Designing an antibody Fv against an acyl carrier protein

The target is an acyl carrier protein from Mycoplasmatota.

Target sequence: MKNFYNYNMNKSVKEIVLNELKKYTKKSFGENTLLAELNIDSLDLAEIIIEAEEKFGIEIADEELMKVKTINDIILLIEKSKN

Starting Fv, with heavy chain (HC) and light chain (LC) each numbered sequentially: VH: QVQLTESGPGLVAPSQSLSITCTVSGFSLTRRRVHWVRQPPGKGLEWLVVIRALRGKYYNSALKSRLSISKDNSKSQVFLKMNSLQTDDTAMYYCARGRGSGYWGQGTTLTVSS VL: DIELTQSPATLSVTPGDSVSLSCRASQSVSSDLHWYQQKSHESPRLLIKYASQLQSGIPSRFSGSGSGTDFTLSINSVETEDFGMYFCQQDEDIEWTFGGGTKLEIK

Structure prediction before any mutation:
């Protein structure tokens, strides 16, 4: 039987990524925010991906990072790599 | 296999500086971050500092003025320096890898005594 | 900034007893809470990561639960090898915080 705390503990990739991004900016942001608007450069992005790789047990190729422009792009990339 | 090993001076006089090295194998320092943690005898664990894989260093704010961290990725070594040592800096010093870490070194003991 | 309070400070039990150890955070750490065992003269050993993920090689009598501010490590039917110190740790922020520990000792 499912219980209430299991539903509360099943955070989406979106929630995890948005919470991680708080370490890089104090500005307001959402899924469609460009990383450039937050002053998140390619090294910062790589660090975010390294932390996600560790948290989710995945590996993400460096060439995939070059396609990332928005926060939603990060979320989709992680979700794709989990498959 | 992932391995971390600390090495340091063992015994240091008060007011001197600590320099300890974490040597890693089984992973690249460009792909994982390394933390330093200490444990005074009979006491709990105190986080000191992290150096991230590519960019960034973050320090325990209470100790920030005395700590520095650096690394040499090609030698797989992380370096911790702590200045102005006092006797209450006596502790076991550990390095540990990454988030939710199952990878810790065996520790190196530092004794600060005159 | 984030404080972790572990309770009780000491648990005295007989092998075969089942126990629960508490860790309370001063603010939400989401599920970024990990449990370690430490025996005398040893490095910490990761038991549970992200509140409830049992690590490879850790006996199934260990389990973790909780989220936000209240977390529990449970040991079903304590064995003699389980005596030692238990620490919780959070890494929701970049900086780590450890709890003060719970000593599990033989009654």
């Amino acid at each position: 039987m499912k219980n209430f705390y299991n539903y509360n503990m099943n955070k989406s990739v979106k929630e995890i990524v948005l919470n991680e991004l708080k370490k890089y900016t104090k500005k307001s942001f959402g899924e469609n925010t460009l990383l450039a608007e937050l002053n998140i450069d390619s090294l910062d992005l790589a660090e975010i991906i390294i932390e996600a790789e560790e948290k989710f047990g995945i590996e993400i190729a460096d060439e995939e990072l070059m396609k990332v422009k928005t926060i939603n792009d990060i979320i989709l990339l992680i979700e794709k790599s989990k498959n | 296999q992932v391995q971390l090993t600390e090495s340091g001076p063992g015994l240091v006089a008060p007011s001197q500086s600590l320099s300890i090295t974490c040597t890693v194998s089984g992973f690249s320092l460009t792909r994982r971050r390394v933390h330093w943690v200490r444990q005074p005898p009979g006491k709990g664990l105190e986080w000191l500092v992290v150096i991230r894989a590519l960019r960034g260093k973050y320090y325990n704010s209470a100790l920030k003025s005395r700590l520095s961290i650096s690394k040499d990725n090609s030698k797989s070594q992380v370096f911790l320096k702590m200045n102005s040592l006092q006797t209450d800096d006596t502790a076991m010093y550990y390095c540990a890898r990454g988030r939710g870490s199952g990878y810790w070194g065996q520790g190196t003991t530092l004794t600060v005594s005159s | 900034d984030i404080e972790l309070t572990q309770s009780p400070a000491t648990l005295s039990v007989t092998p075969g007893d089942s126990v629960s150890l508490s860790c309370r955070a001063s603010q939400s750490v989401s599920s970024d809470l990990h449990w370690y065992q430490q025996k005398s003269h040893e490095s910490p050993r990761l038991l549970i990561k992200y509140a409830s993920q049992l690590q490879s090689g850790i006996p199934s009598r260990f389990s973790g639960s909780g989220s936000g501010t209240d977390f529990t490590l449970s040991i079903n039917s304590v064995e003699t090898e389980d005596f030692g110190m238990y620490f919780c740790q959070q890494d929701e922020d970049i900086e780590w915080t450890f709890g003060g520990g719970t000593k599990l000792e033989i009654k």

All structures and binding effects here come from computation, not from measurement.

We begin with HC R55->K / LC S31->W, and predicted binding is reduced. In the starting design, our template, HC R55 in CDR-H2 forms salt bridges with target D41 and D44, lies against L43 and makes a backbone hydrogen bond to E47. LC S31 has no steady contact. The variant cannot be placed reliably on the target, so we cannot tell which substitution is responsible.

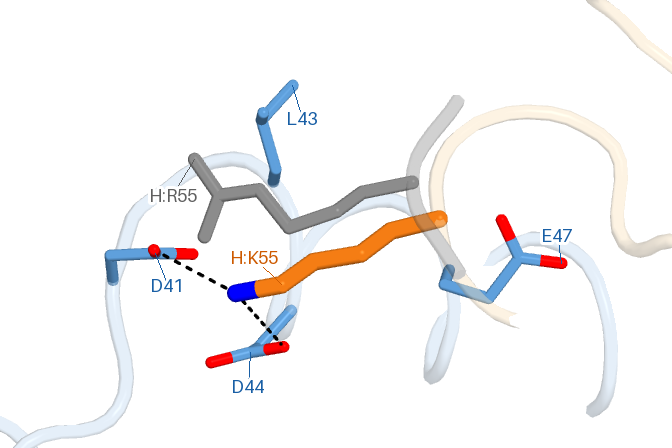
HC R55->K near target D41, L43, D44 and E47, with the old side chain gray, the new one orange and the target's residues blue. Only one of the repeated predictions is pictured each time, with dashes for its possible hydrogen bonds; the discussion ignores those that don't recur across predictions.

With LC S30->D, predicted binding is essentially unchanged. Neither serine nor aspartate at this CDR-L1 position holds on to the target. A salt bridge appears elsewhere, between LC D93 and target K23, but brings no clear gain, and we keep the template.

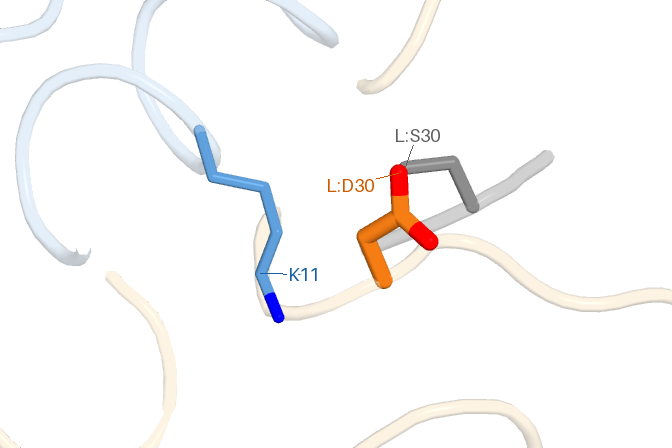
LC S30->D beside target K11.

Next, HC R97->K / HC R99->K in CDR-H3 comes out about level in the prediction. HC position 97 has no steady contact either way. HC K99 gives up the arginine's salt bridge to target E20, but also its closeness to the like charges of K23 and K55. It keeps the backbone hydrogen bond to target E54 and rests against E54 and K55. Loss and relief may cancel.

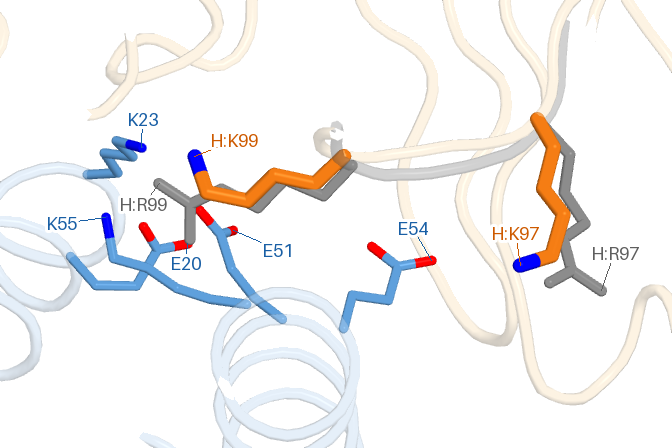
HC R97->K / HC R99->K with target E20, K23, E51, E54 and K55.

LC S52->T leaves predicted affinity about where it was. The extra methyl group goes onto a CDR-L2 residue that engages the target neither before nor after. The bridge from LC D93 to target K23 turns up again, and again the template stays.

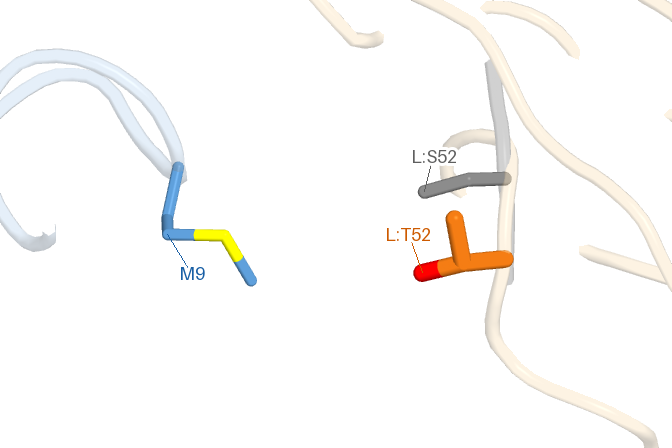
LC S52->T with target M9.

For HC T30->I / HC L54->P, predicted affinity falls sharply. HC T30 only grazes target I50, whereas HC L54 lies across L43, E47 and I50 and hydrogen-bonds to E47 through its backbone. Proline has no backbone NH to donate and constrains a loop, so it is a plausible culprit. But the substitutions come together, and the variant has no dependable pose to inspect.

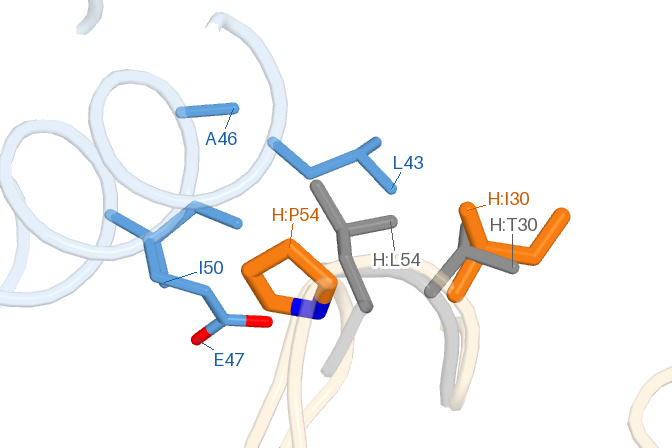
HC T30->I / HC L54->P laid onto the earlier design's pose, with target L43, A46, E47 and I50.

Now we try LC S30->W / LC Y50->N, and predicted binding is improved. Where serine made no steady contact, tryptophan settles against target K11, whose long side chain suits a broad ring. In CDR-L2, LC Y50 leaned on target K55, and the smaller asparagine hydrogen-bonds to that residue's backbone instead. HC R33 also gains a backbone hydrogen bond to target E54, while HC R99 loses one. We cannot divide the credit, and both substitutions enter the template.

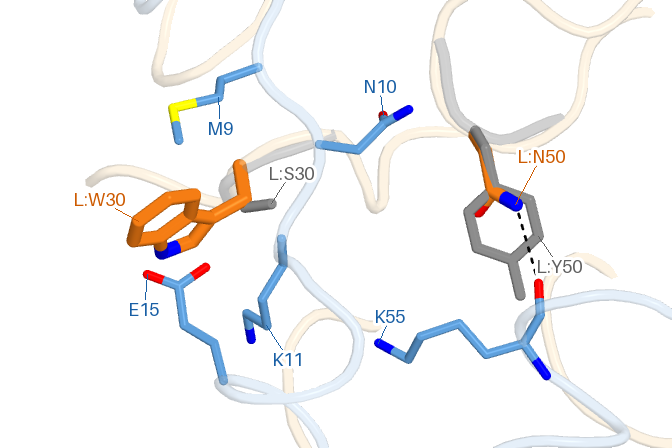
LC S30->W / LC Y50->N, with the old binder laid onto the new pose, near target M9, N10, K11, E15 and K55.

HC G98->D comes out behind in the prediction. This CDR-H3 glycine just brushes target E54, and the aspartate presses a negative charge against that glutamate. HC R32 and HC R99 lose their packing against target E54, and HC R99 also leaves K55. Crowding and repulsion are both plausible, and the glycine stays.

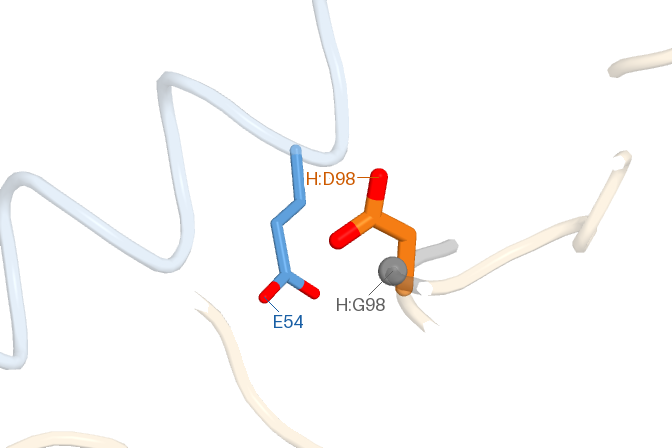
HC G98->D next to target E54.

With HC R33->N in CDR-H1, predicted affinity rises. The arginine formed salt bridges with target E47 and E51. Asparagine gives those up and hydrogen-bonds to E51 and E54, keeping the backbone bond to E54. Around it, HC R52 shifts its salt bridge from target E47 to E51, and HC R32 gains one with E59. The likely benefit is a better fit to E51 and E54 that lets neighboring arginines rearrange. This becomes the template.

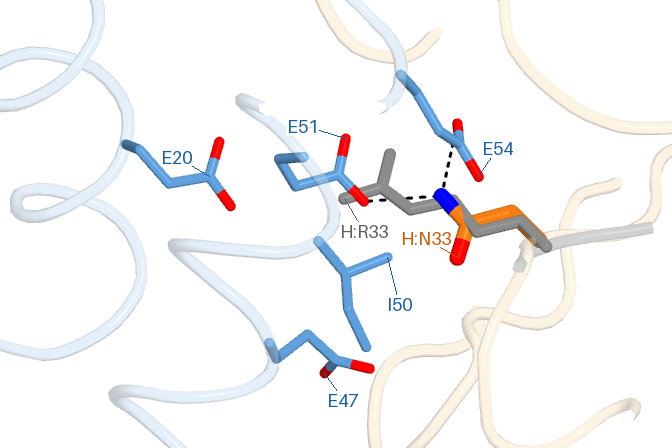
HC R33->N among target E20, E47, I50, E51 and E54.

HC Y58->Q / HC R99->K makes no real difference to predicted binding. The CDR-H2 tyrosine had only a glancing contact with target K23, and glutamine has no steady one. HC K99 still lies against target E54 and K55, though without the backbone hydrogen bond. Other arginines trade contacts, with HC R31 and HC R32 reaching the target backbone and HC R52 losing its bridge to target E20. Neither substitution is kept.

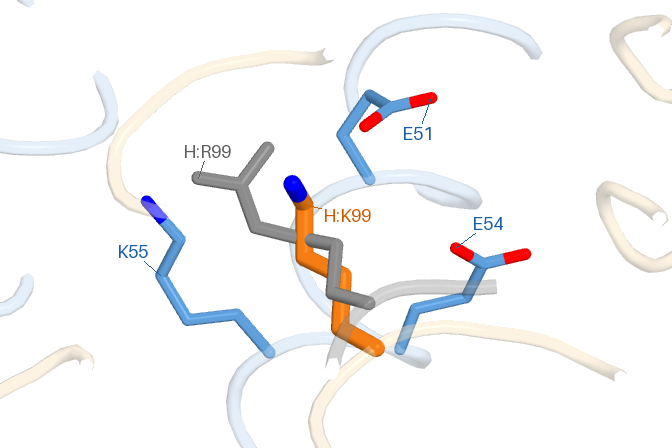
HC R99->K with target E51, E54 and K55.

The pair HC R32->P / HC R55->L comes out far behind in the prediction. HC R32 in CDR-H1 bridged to target E53 and E59, and proline merely skims E54. HC R55 bridged to target D41 and D44, and leucine hardly reaches E47. HC A53 also loses its backbone hydrogen bond to target E47. Charge pairing disappears from both loops, and proline may distort CDR-H1, but this design cannot separate those effects.

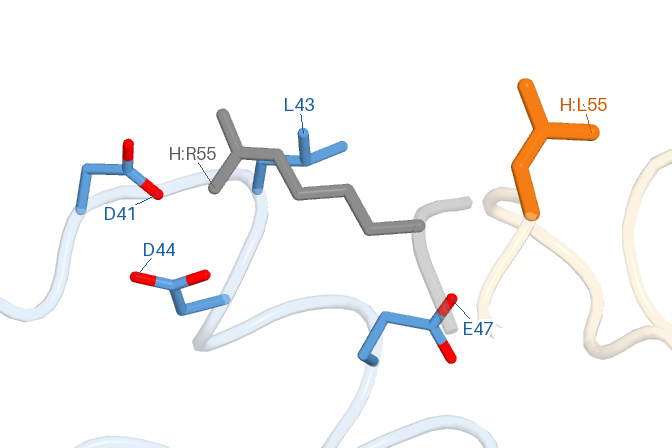
HC R55->L near target D41, L43, D44 and E47.

HC R55->Y on its own reduces predicted binding. Tyrosine fits reasonably well, lying along target L43, D44 and E47, hydrogen-bonding to D44 and keeping the backbone bond to E47. Yet the salt bridges to D41 and D44 are gone, as is the bond from HC A53 to target E47. A neutral ring seems a poor replacement for arginine beside these aspartates, so we hold on to the template.

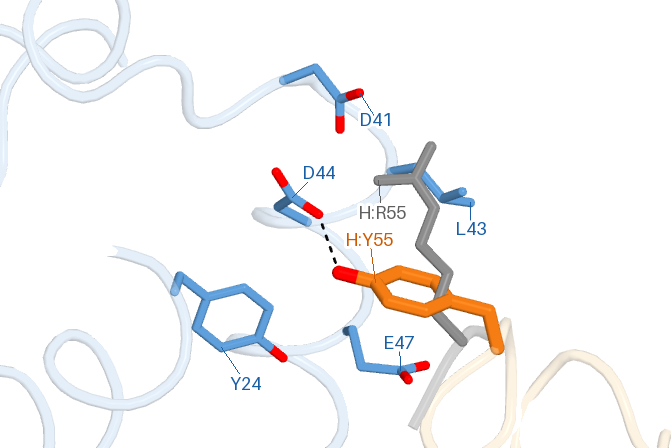
HC R55->Y with target Y24, D41, L43, D44 and E47.

One position along, HC G56->H comes out ahead in the prediction. Glycine offered only a backbone hydrogen bond to target E47. Histidine keeps it, adds a side-chain hydrogen bond to E47, and nestles against both E47 and Y24. HC R52 gains a hydrogen bond to target Y24 too. These gains apparently outweigh the loss of the HC A53 bond to target E47 and of the HC A53 and HC L54 contacts with target I50. We carry the histidine forward.

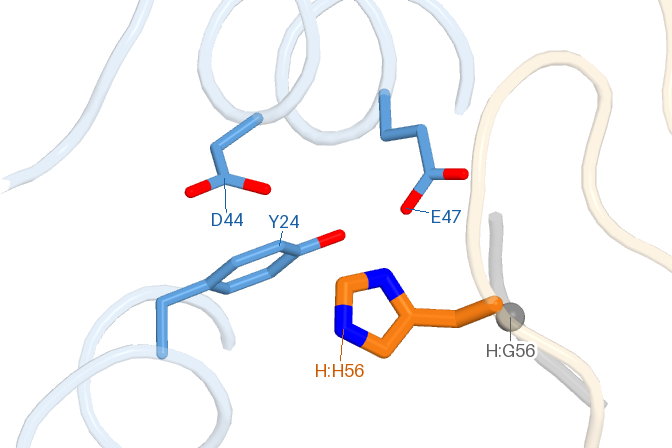
HC G56->H with target Y24, D44 and E47.

After HC N33->K, predicted affinity holds roughly steady. Lysine replaces the hydrogen bonds to target E51 and E54 with salt bridges, and CDR-H2 regains contact with target I50. However, HC R31 loses its bridges to target E53 and D62, and HC R32 its bridge to E53. Positive charge is evidently acceptable here, so the asparagine's earlier gain probably reflects fit more than neutrality. The template keeps its asparagine.

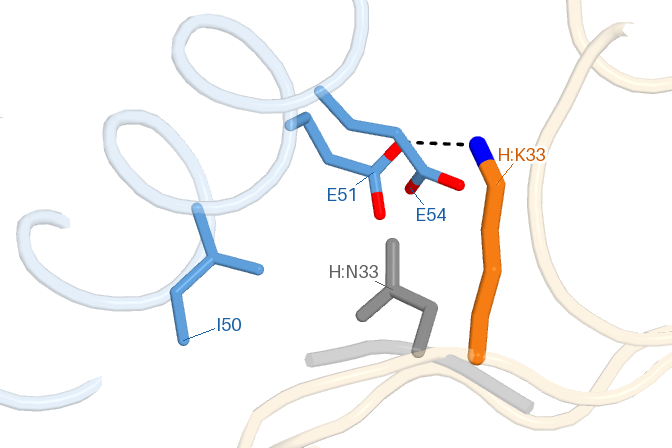
HC N33->K with target I50, E51 and E54.

Taken alone, HC R99->K also leaves predicted binding unchanged. In this template the arginine bridges to target E51 and makes a backbone hydrogen bond to E54. Lysine does both, giving up only the contact with K55. Either long, positive side chain seems to serve, and the arginine remains.

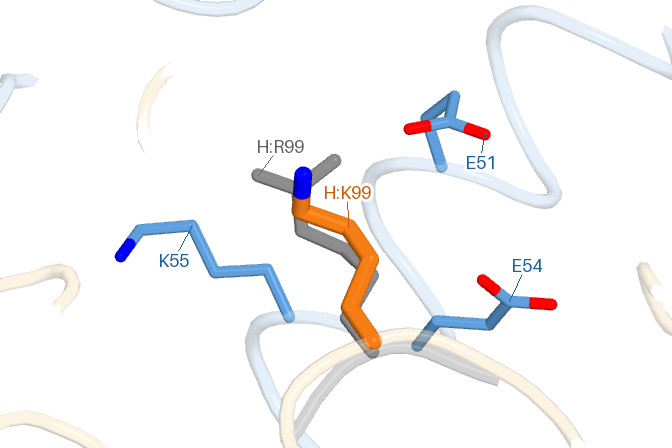
HC R99->K beside target E51, E54 and K55.

Predicted binding drops steeply with HC G98->H. The histidine finds no steady contact, and the hydrogen bonds from LC K49 and LC N50 to the backbone of target E54 and K55 are lost. Since aspartate also fared poorly here, the simplest inference is that this position has little room for a side chain, or that the loop needs glycine's flexibility.

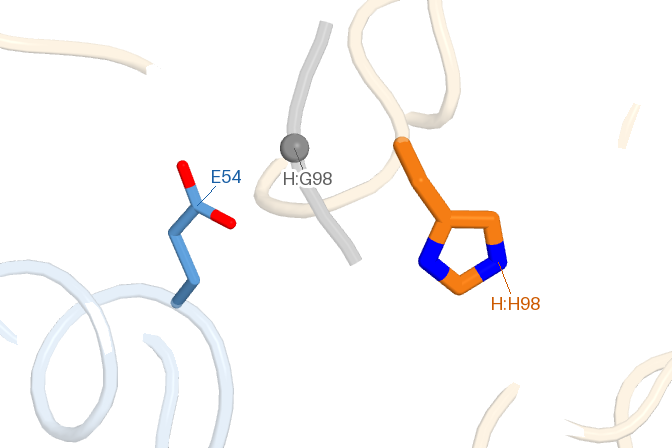
HC G98->H near target E54.

With HC R99->Y, predicted affinity falls. Tyrosine still rests against target E54 and K55, but makes neither the salt bridge to E51 nor the backbone hydrogen bond to E54. LC N50 also loses its bond to target K55, and HC R52 comes close to the like charge of target K23. Given that lysine is tolerated, the position appears to prefer a flexible, positive side chain to a ring.

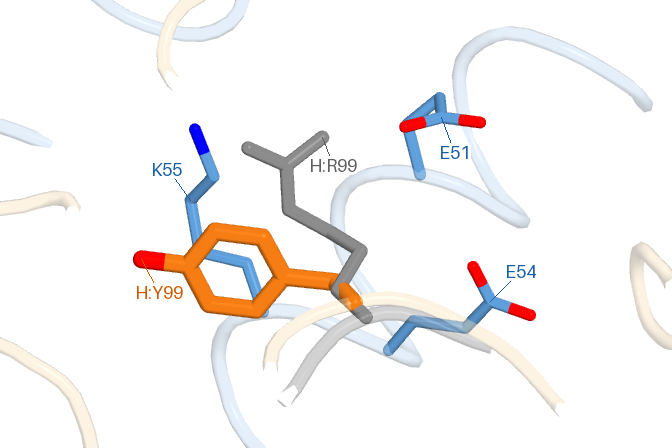
HC R99->Y with target E51, E54 and K55.

HC R32->E / HC N33->K finishes about even with the template in the prediction. The charge reversal removes the salt bridges to target E53 and E59 and puts a glutamate near E54. HC K33 again bridges to target E51 and E54, and CDR-H2 recovers its contact with I50 and the HC A53 bond to E47. The contacts do not fully explain why the reversal costs so little. Since the lysine alone was also neutral, HC R32 looks dispensable, at least in its company. The template is retained.

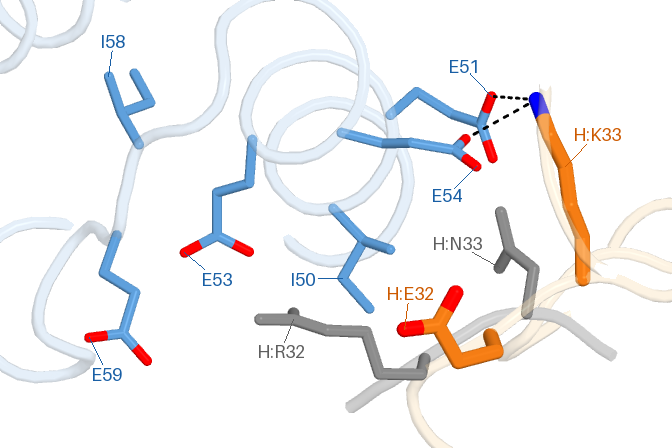
HC R32->E / HC N33->K with target I50, E51, E53, E54, I58 and E59.

The best design overall is therefore the template carrying HC R33->N / HC G56->H / LC S30->W / LC Y50->N. Its predicted binding is far better than that of the starting design, and its interface is modelled with confidence.

Final sequence: VH: QVQLTESGPGLVAPSQSLSITCTVSGFSLTRRNVHWVRQPPGKGLEWLVVIRALRHKYYNSALKSRLSISKDNSKSQVFLKMNSLQTDDTAMYYCARGRGSGYWGQGTTLTVSS VL: DIELTQSPATLSVTPGDSVSLSCRASQSVWSDLHWYQQKSHESPRLLIKNASQLQSGIPSRFSGSGSGTDFTLSINSVETEDFGMYFCQQDEDIEWTFGGGTKLEIK

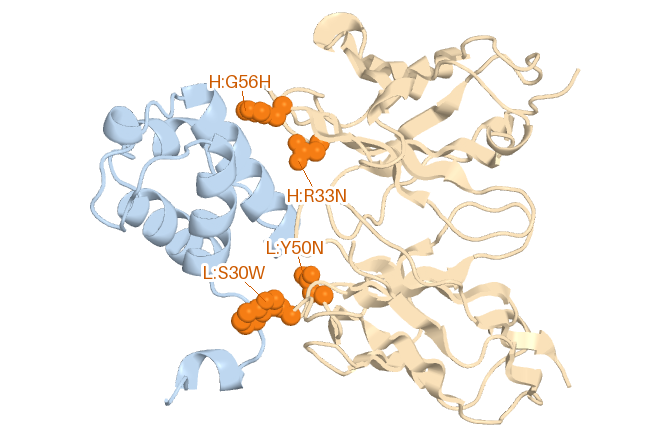
The final complex, with the target pale blue, the binder pale orange and the side chains that differ from the start as orange spheres.

So what does this target want from a binder? It presents a largely helical, acidic face, and the predictions favor meeting it with well-placed positive charges and hydrogen bonds. In CDR-H2, that means arginine at HC 55 for target D41 and D44, and histidine at HC 56 for target E47 and Y24. Beside them, HC L54 covers target L43 and A46, and HC R52 pairs with target E20 and E51. Around target E51 and E54, the predictions favor asparagine or lysine at HC 33, arginine or lysine at HC 99, and glycine at HC 98. HC R31 and HC R32 add bridges to target E53 and its neighbors, though these seem more negotiable.

On the light chain, the favored pairing is tryptophan at LC 30, against the target's loop from M9 to K11, with asparagine at LC 50 for the backbone of target K55. Acidic LC D32, LC E92 and LC D93 meet target K55, K11 and K23 respectively.

The predictions argue against aspartate or histidine at HC 98, tyrosine at HC 99 and giving up the arginine at HC 55. Proline at HC 32 or HC 54 is also suspect, although each was tried only alongside another substitution.